Designing a nanobody against ferrous iron transport protein A

The target is ferrous iron transport protein A from Candidatus Cloacimonadota, or possibly one domain of it: MHSNRNRNRNRSRRFGARLFFAPKPCPCEKGECVPLKDLQEDQSAVITRNGNLATLERGLNQGMKITMFRNETSEPNLIIAVGDARYVLDRRLAAVIMVRVL

The starting nanobody, numbered sequentially along its chain, is: DVQLVESGGGSVQAGGSLRLSCAASGRTSSIVRMAWFRQAPGKEREFVVAIVWKNGYTSYADSVKGRFTISVDNAKDTVYLQMNSLKPEDTAVYYCAAETEENVYPDGGRYWGLGTQVTVSS

Co-folded model of the target and the binder:
Amino acid sequence: MHSNRNRNRNRSRRFGARLFFAPKPCPCEKGECVPLKDLQEDQSAVITRNGNLATLERGLNQGMKITMFRNETSEPNLIIAVGDARYVLDRRLAAVIMVRVL
Amino acid sequence: DVQLVESGGGSVQAGGSLRLSCAASGRTSSIVRMAWFRQAPGKEREFVVAIVWKNGYTSYADSVKGRFTISVDNAKDTVYLQMNSLKPEDTAVYYCAAETEENVYPDGGRYWGLGTQVTVSS
């Protein structure tokens, strides 16, 4: 139920503490989830666990479908697509975001 | 809906081979991913291997890499699991699973077969 972050204008004075969303346990069977950094180019996946608040705010929530756009292992960043948007991610961050390949 | 029927299970001595089949029927055109899981007595069900229907990408559990190979016959809507160099710890009920465009995680809408027993004796 995290497909849409609420950016209510009544919260333009935004309370200083964000609500912390504990990541749901990965509902994958044992061994099924892999790190996002291991997703091959042109592969689609569903995010199964993400505890990083900044990327959650950008919509990389559990259940979100993503596609790997660029993943050159010699580079410190990779690029994923979420719908029409593209996101540059640090490879170290992608190592701790878990996905299940579609 | 999608129905899955596994076959090819049986008993084999350690070091032997078996080939499992999983035939899909029904609305098979919507299948996007096929996978094998296994469950040994007293243990939780665990992932073995998956294949993405359209591009053939495979993902193997570390415990089976190099010994097991998944393949697909798209004309028959069937996936196969070739299991070589079998070990007693591979003893389990093996389940085929299919996921469709409409049943993507996290809603848990994957289809399951009834399973086929694999027994590897030392």

All structures and binding effects here are model predictions, and experiments might show something different.

The first round puts leucine in place of the binder's Arg33 in CDR1, with serine in place of Tyr57 and glutamine in place of Ser59 in CDR2. The combination is computed to be unfavorable. Neither the starting design nor the variant has a reliable placement on the target, so no contact explains the result. The starting design remains the running best.

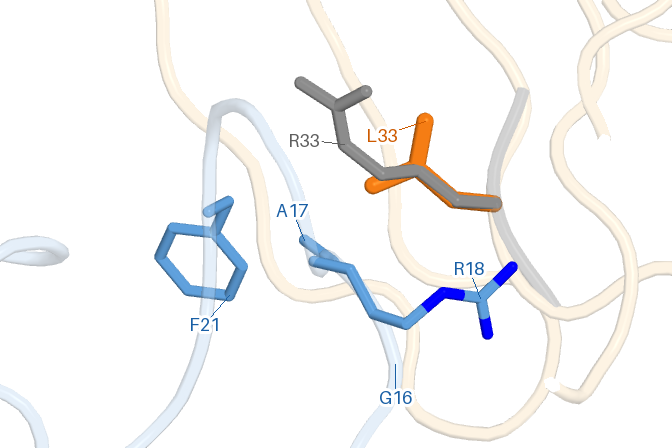
Leucine in place of binder Arg33 near target Arg18 and Phe21, with the old side chain gray, the new one orange and target residues blue. The close-ups each come from a single predicted structure, whose polar contacts are dashed; the text follows the consensus of the predictions, so the two can differ.

Histidine in place of the binder's Arg33, on its own, is also computed to be unfavorable and is dropped. Histidine is shorter and usually uncharged, so arginine's reach or charge may matter, though the binding position is still too uncertain to tell.

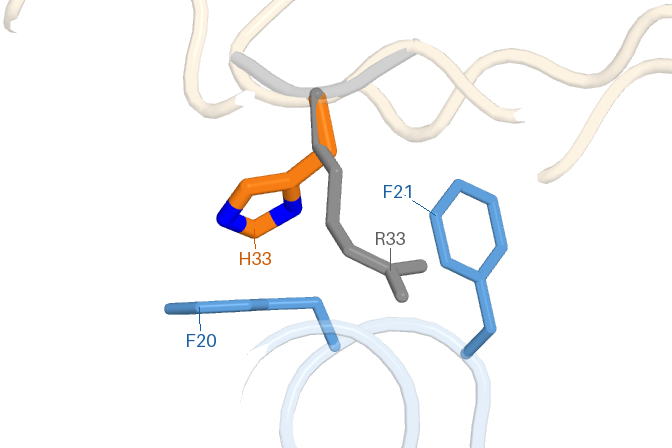
Histidine in place of binder Arg33, with target Phe20 and Phe21.

With leucine in place of the binder's Tyr57, the computed effect is about neutral. Trading the aromatic ring for a branched hydrocarbon leaves the nanobody without a defined site, and tyrosine stays.

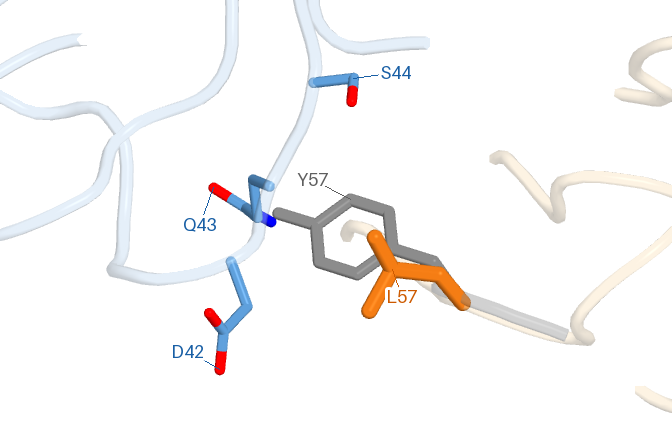
Leucine in place of binder Tyr57, with target Asp42, Gln43 and Ser44.

Phenylalanine in place of the same Tyr57 is likewise computed to make little difference and is not kept. Only the hydroxyl is removed, which suggests that this group contributes little while the complex remains unsettled.

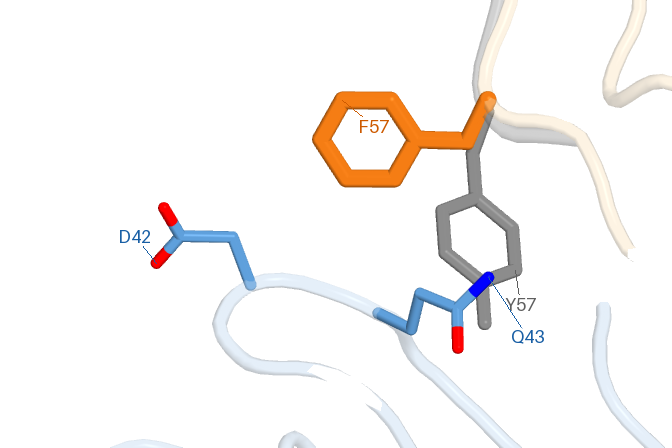
Phenylalanine in place of binder Tyr57, with target Asp42 and Gln43.

The next round tries tyrosine in place of Arg110, in the binder's CDR3, and is computed to be unfavorable. A flexible, positive side chain becomes a neutral ring, but there are no dependable contacts to show why that hurts. Arginine is retained.

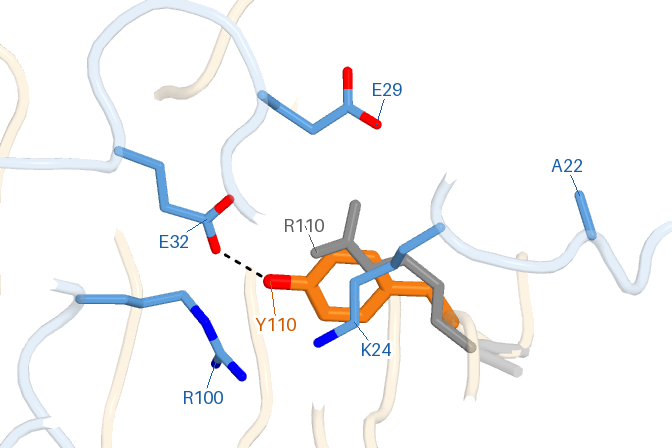
Tyrosine in place of binder Arg110, with target Glu29, Glu32 and Arg100.

Glutamine in place of the binder's Glu99, also in CDR3, is computed to be unfavorable. The mutation keeps the shape and removes the charge, so neutralizing this position is apparently no help in itself. The placement stays uncertain, and the starting design is still the running best.

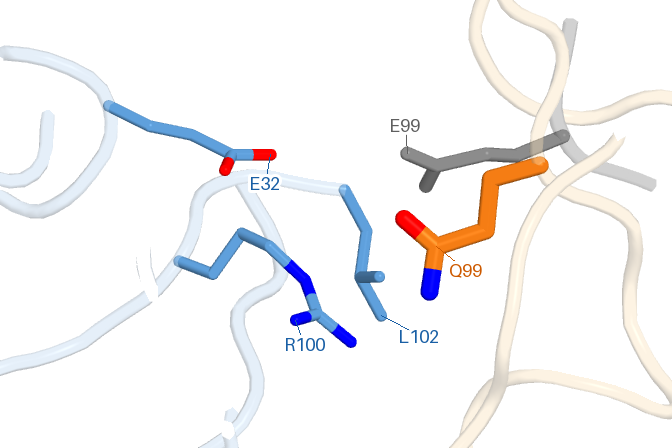
Glutamine in place of binder Glu99, with target Glu32, Arg100 and Leu102.

Threonine in place of Asn55, tryptophan in place of Tyr57 and leucine in place of Glu99 then enter the binder together, and the set is computed to be favorable. A defined complex now appears. The binder's Trp57 lies against target Gln43 and Val101, its Leu99 grazes target Arg100, and its Thr55 has no consistent partner. Tryptophan's broad ring could cover both a nonpolar side chain and the carbons of a polar one, but this round cannot apportion the credit. All three mutations pass into the new running best.

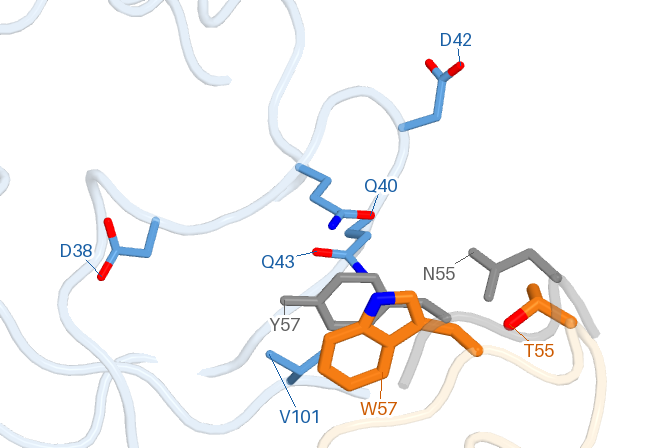
Tryptophan in place of binder Tyr57 and threonine in place of Asn55, with target Gln40, Asp42, Gln43 and Val101.

Aspartate in place of Val104, in the binder's CDR3, is computed to be strongly unfavorable. Valine rests against target Leu102, whereas the variant has no reliable placement. A carboxylate pressed against leucine would give up water without gaining a polar partner, a likely reason for the loss. Valine stays.

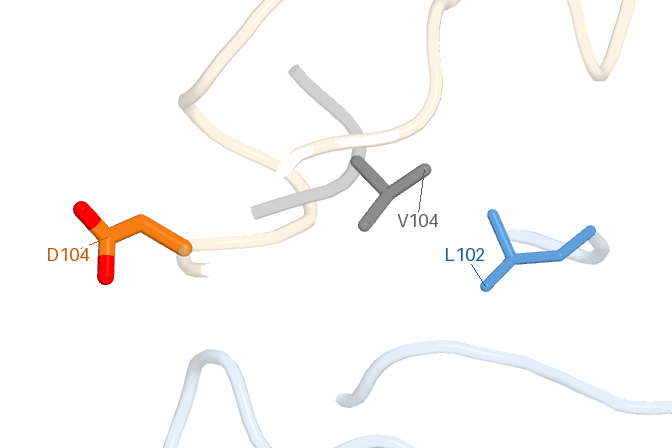
Aspartate in place of binder Val104, with target Leu102.

The following round gives the binder leucine in place of Arg33, isoleucine in place of Val52 and lysine in place of Leu99. Together they are computed to be highly unfavorable and are discarded. In the running best, Arg33 forms a salt bridge with target Glu32, lies along target Arg100 and hydrogen bonds to the backbone of target Val101. Leucine's side chain can make neither polar interaction. Isoleucine may also crowd target Val101 and Leu102, which the binder's Val52 touches, and lysine would bring a positive charge toward target Arg100. Any of these could explain why the defined complex disappears.

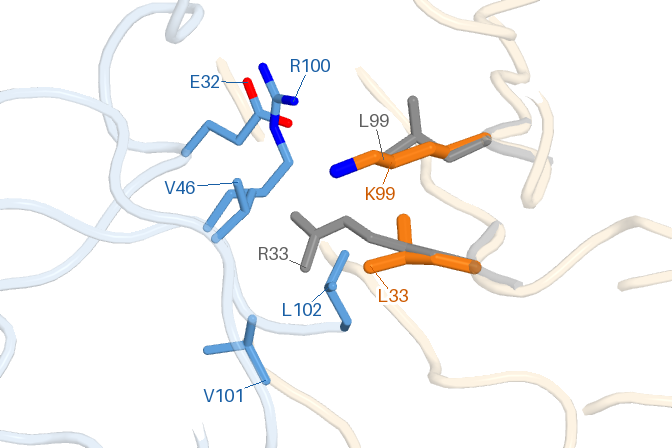
Lysine in place of binder Leu99 and leucine in place of Arg33, with target Glu32, Arg100, Val101 and Leu102.

Threonine in place of the binder's Trp57 is computed to be unfavorable by a wide margin. The ring's contact with target Gln43 and Val101 is removed, and the model can no longer place the nanobody with confidence. This single mutation shows that the running best depends on its tryptophan, probably for a surface that threonine is too small to supply.

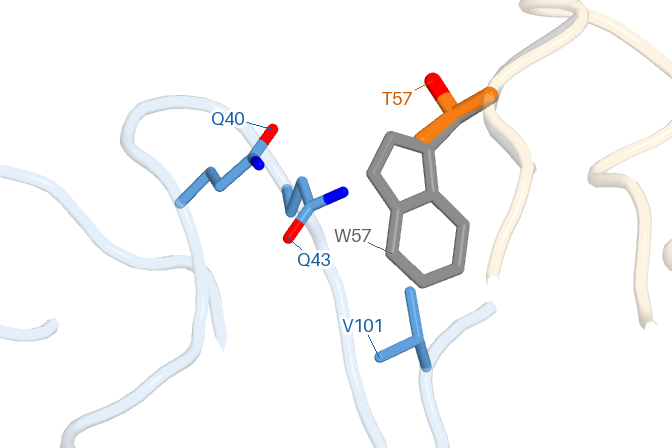
Threonine in place of binder Trp57, with target Gln40, Gln43 and Val101.

For alanine in place of the binder's Leu99, the computed effect is unfavorable. Leucine only brushes target Arg100, yet shortening it leaves the placement uncertain. So light a contact hardly explains this, and leucine's bulk may also support the binder's own CDR3. Leucine is kept.

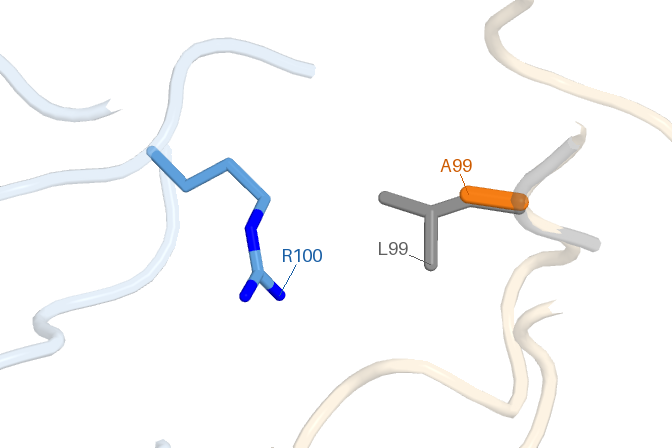
Alanine in place of binder Leu99, with target Arg100.

Leucine in place of Val32, tyrosine in place of Arg33 and lysine in place of Arg110 make a binder that is computed to be much less favorable. In the running best, Val32 touches target Leu102 and both arginines pair with target Glu32. Tyrosine cannot form that salt bridge, and lysine keeps the charge but offers fewer hydrogen bonds. The variant has no settled position, the cause cannot be assigned to one mutation, and none is kept.

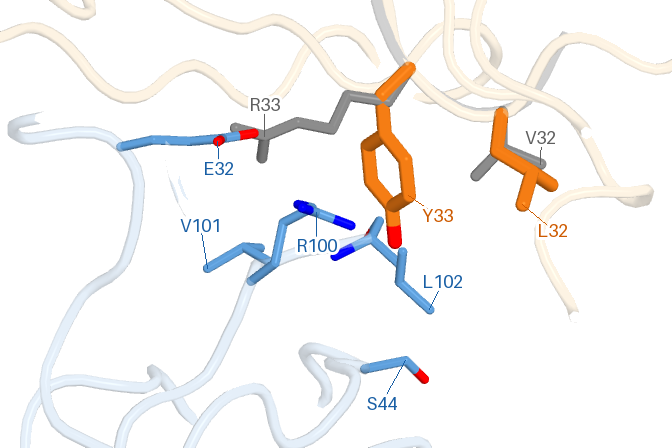
Tyrosine in place of binder Arg33 and leucine in place of Val32, with target Glu32, Arg100, Val101 and Leu102.

Another round combines arginine in place of the binder's Trp57, arginine in place of Leu99 and lysine in place of Arg110. It is computed to be strongly unfavorable and is set aside. The ring on target Gln43 and Val101 is gone, and a new positive charge would lie near target Arg100, which already has the binder's Arg110 close by in the running best. Lost packing and added repulsion are both plausible reasons why no reliable complex forms.

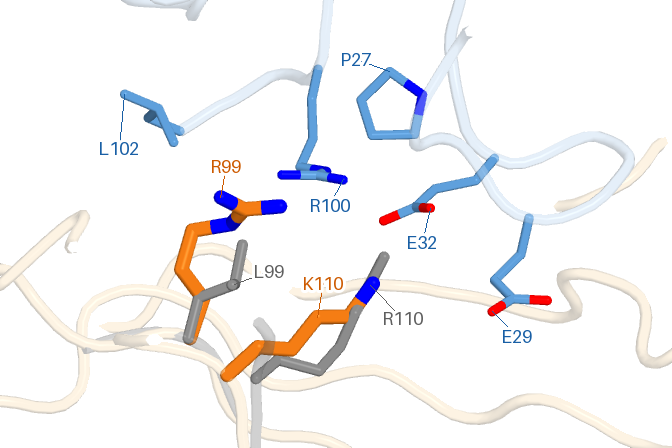
Lysine in place of binder Arg110 and arginine in place of Leu99, with target Glu29, Glu32 and Arg100.

With isoleucine in place of Val32, methionine in place of Val104 and aspartate in place of Arg110, the binder's change is computed to be unfavorable. Both new nonpolar residues still touch target Leu102, and position 110 exchanges its salt bridge to target Glu32 for one to target Arg100. However, the nanobody shifts, taking its Tyr105 off target Gly63 and its Pro106 off target Pro27. The new ion pair seems not to repay what is lost, and the running best is unchanged.

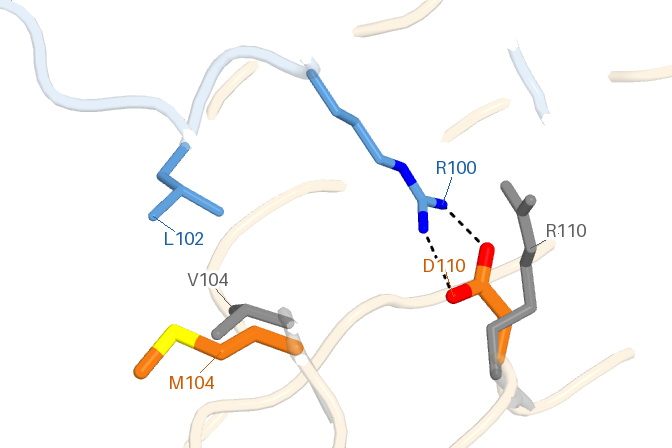
Methionine in place of binder Val104 and aspartate in place of Arg110, with target Arg100 and Leu102.

Aspartate in place of Pro106, in the binder's CDR3, is computed to be favorable. Proline sits against target Pro27, Val46 and Thr48, while aspartate has no persistent contact. The gain appears next door, where the binder's Tyr105 now touches target Lys24 and makes a hydrogen bond, involving backbone, with target Arg100. Removing proline's ring may free the loop to settle differently. This variant becomes the running best.

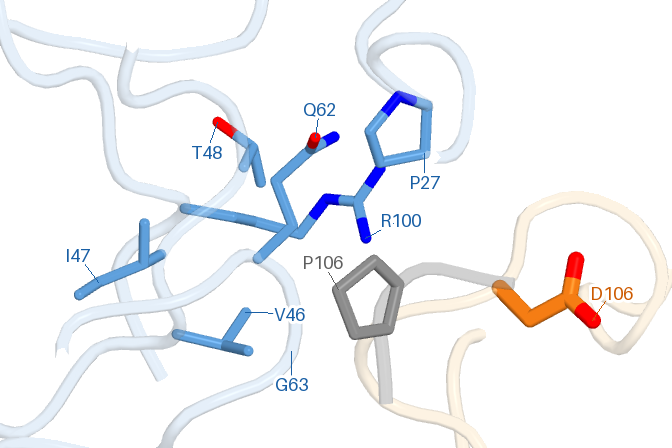
Aspartate in place of binder Pro106, with target Pro27, Val46, Thr48 and Arg100.

Isoleucine in place of the binder's Leu99 is computed to be favorable and is carried forward. Leucine by now rests against target Arg100, as does isoleucine, but with the mutation the binder's Asp106 gains a salt bridge to that arginine. Branching closer to the backbone may position the arginine or the loop for this pairing. Since alanine and glutamine did not help here, nonpolar bulk of a suitable shape seems to be what counts.

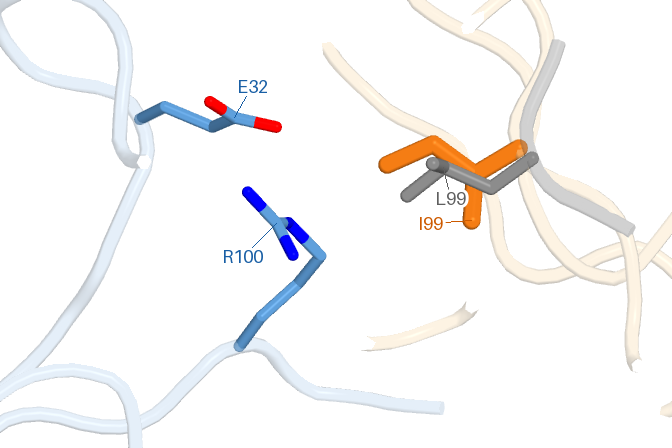
Isoleucine in place of binder Leu99, with target Glu32 and Arg100.

Aspartate in place of the binder's Trp57 is computed to be highly unfavorable. A small, charged group cannot reproduce the ring's packing on target Gln43 and Val101, and the placement becomes uncertain again, as it does with threonine. Tryptophan stays.

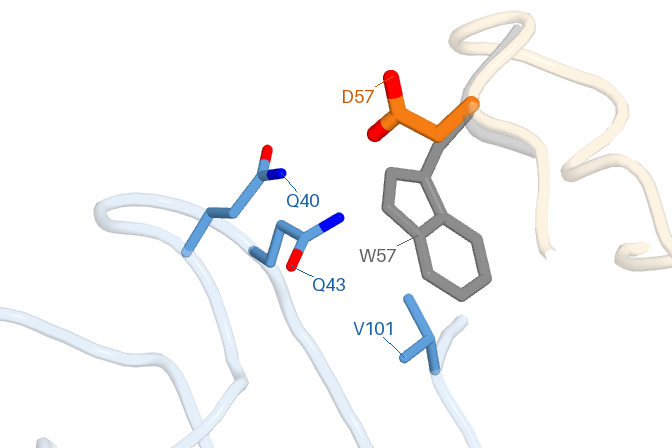
Aspartate in place of binder Trp57, with target Gln40, Gln43 and Val101.

The best design overall carries Thr55, Trp57, Ile99 and Asp106. It is computed to be far more favorable than the start, although its interface is predicted with only moderate confidence. Its sequence is: DVQLVESGGGSVQAGGSLRLSCAASGRTSSIVRMAWFRQAPGKEREFVVAIVWKTGWTSYADSVKGRFTISVDNAKDTVYLQMNSLKPEDTAVYYCAAITEENVYDDGGRYWGLGTQVTVSS

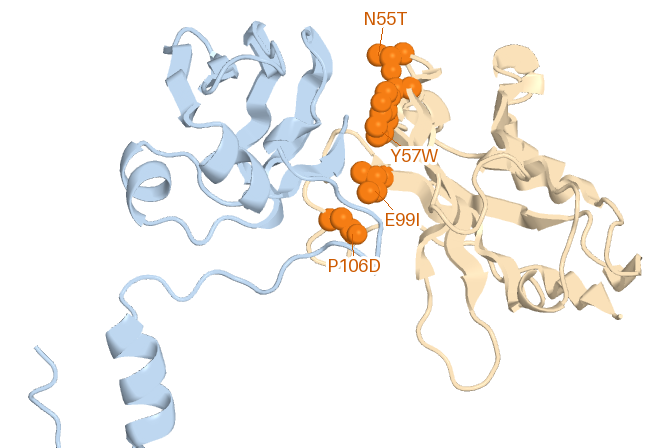
The whole final complex, with the target pale blue, the binder pale orange and the side chains that differ from the start as orange spheres.

For this target, the predictions favor a binder that covers the stretch from Arg100 to Leu102. They favor tryptophan at binder position 57 against target Gln43 and Val101, and the valines at binder positions 32, 52 and 104 against target Leu102. Target Arg100 is best met by isoleucine at binder position 99 and aspartate at 106, while the binder's Tyr105 reaches target Pro27, Val46, Gln62 and Gly63.

The predictions also favor keeping the binder's Arg33, which hydrogen bonds to the backbone of target Val101, and its Arg110, which pairs with target Glu32, even though both lie near the like charge of target Arg100. The unmutated framework residues Phe37, Arg45, Phe47 and Trp112 meet the target loop from Glu29 to Glu32. What the predictions disfavor in the binder is a small polar or acidic residue at 57, an acid at 104, too little bulk at 99 and, on the weaker evidence of combined mutations, a positive charge at 99.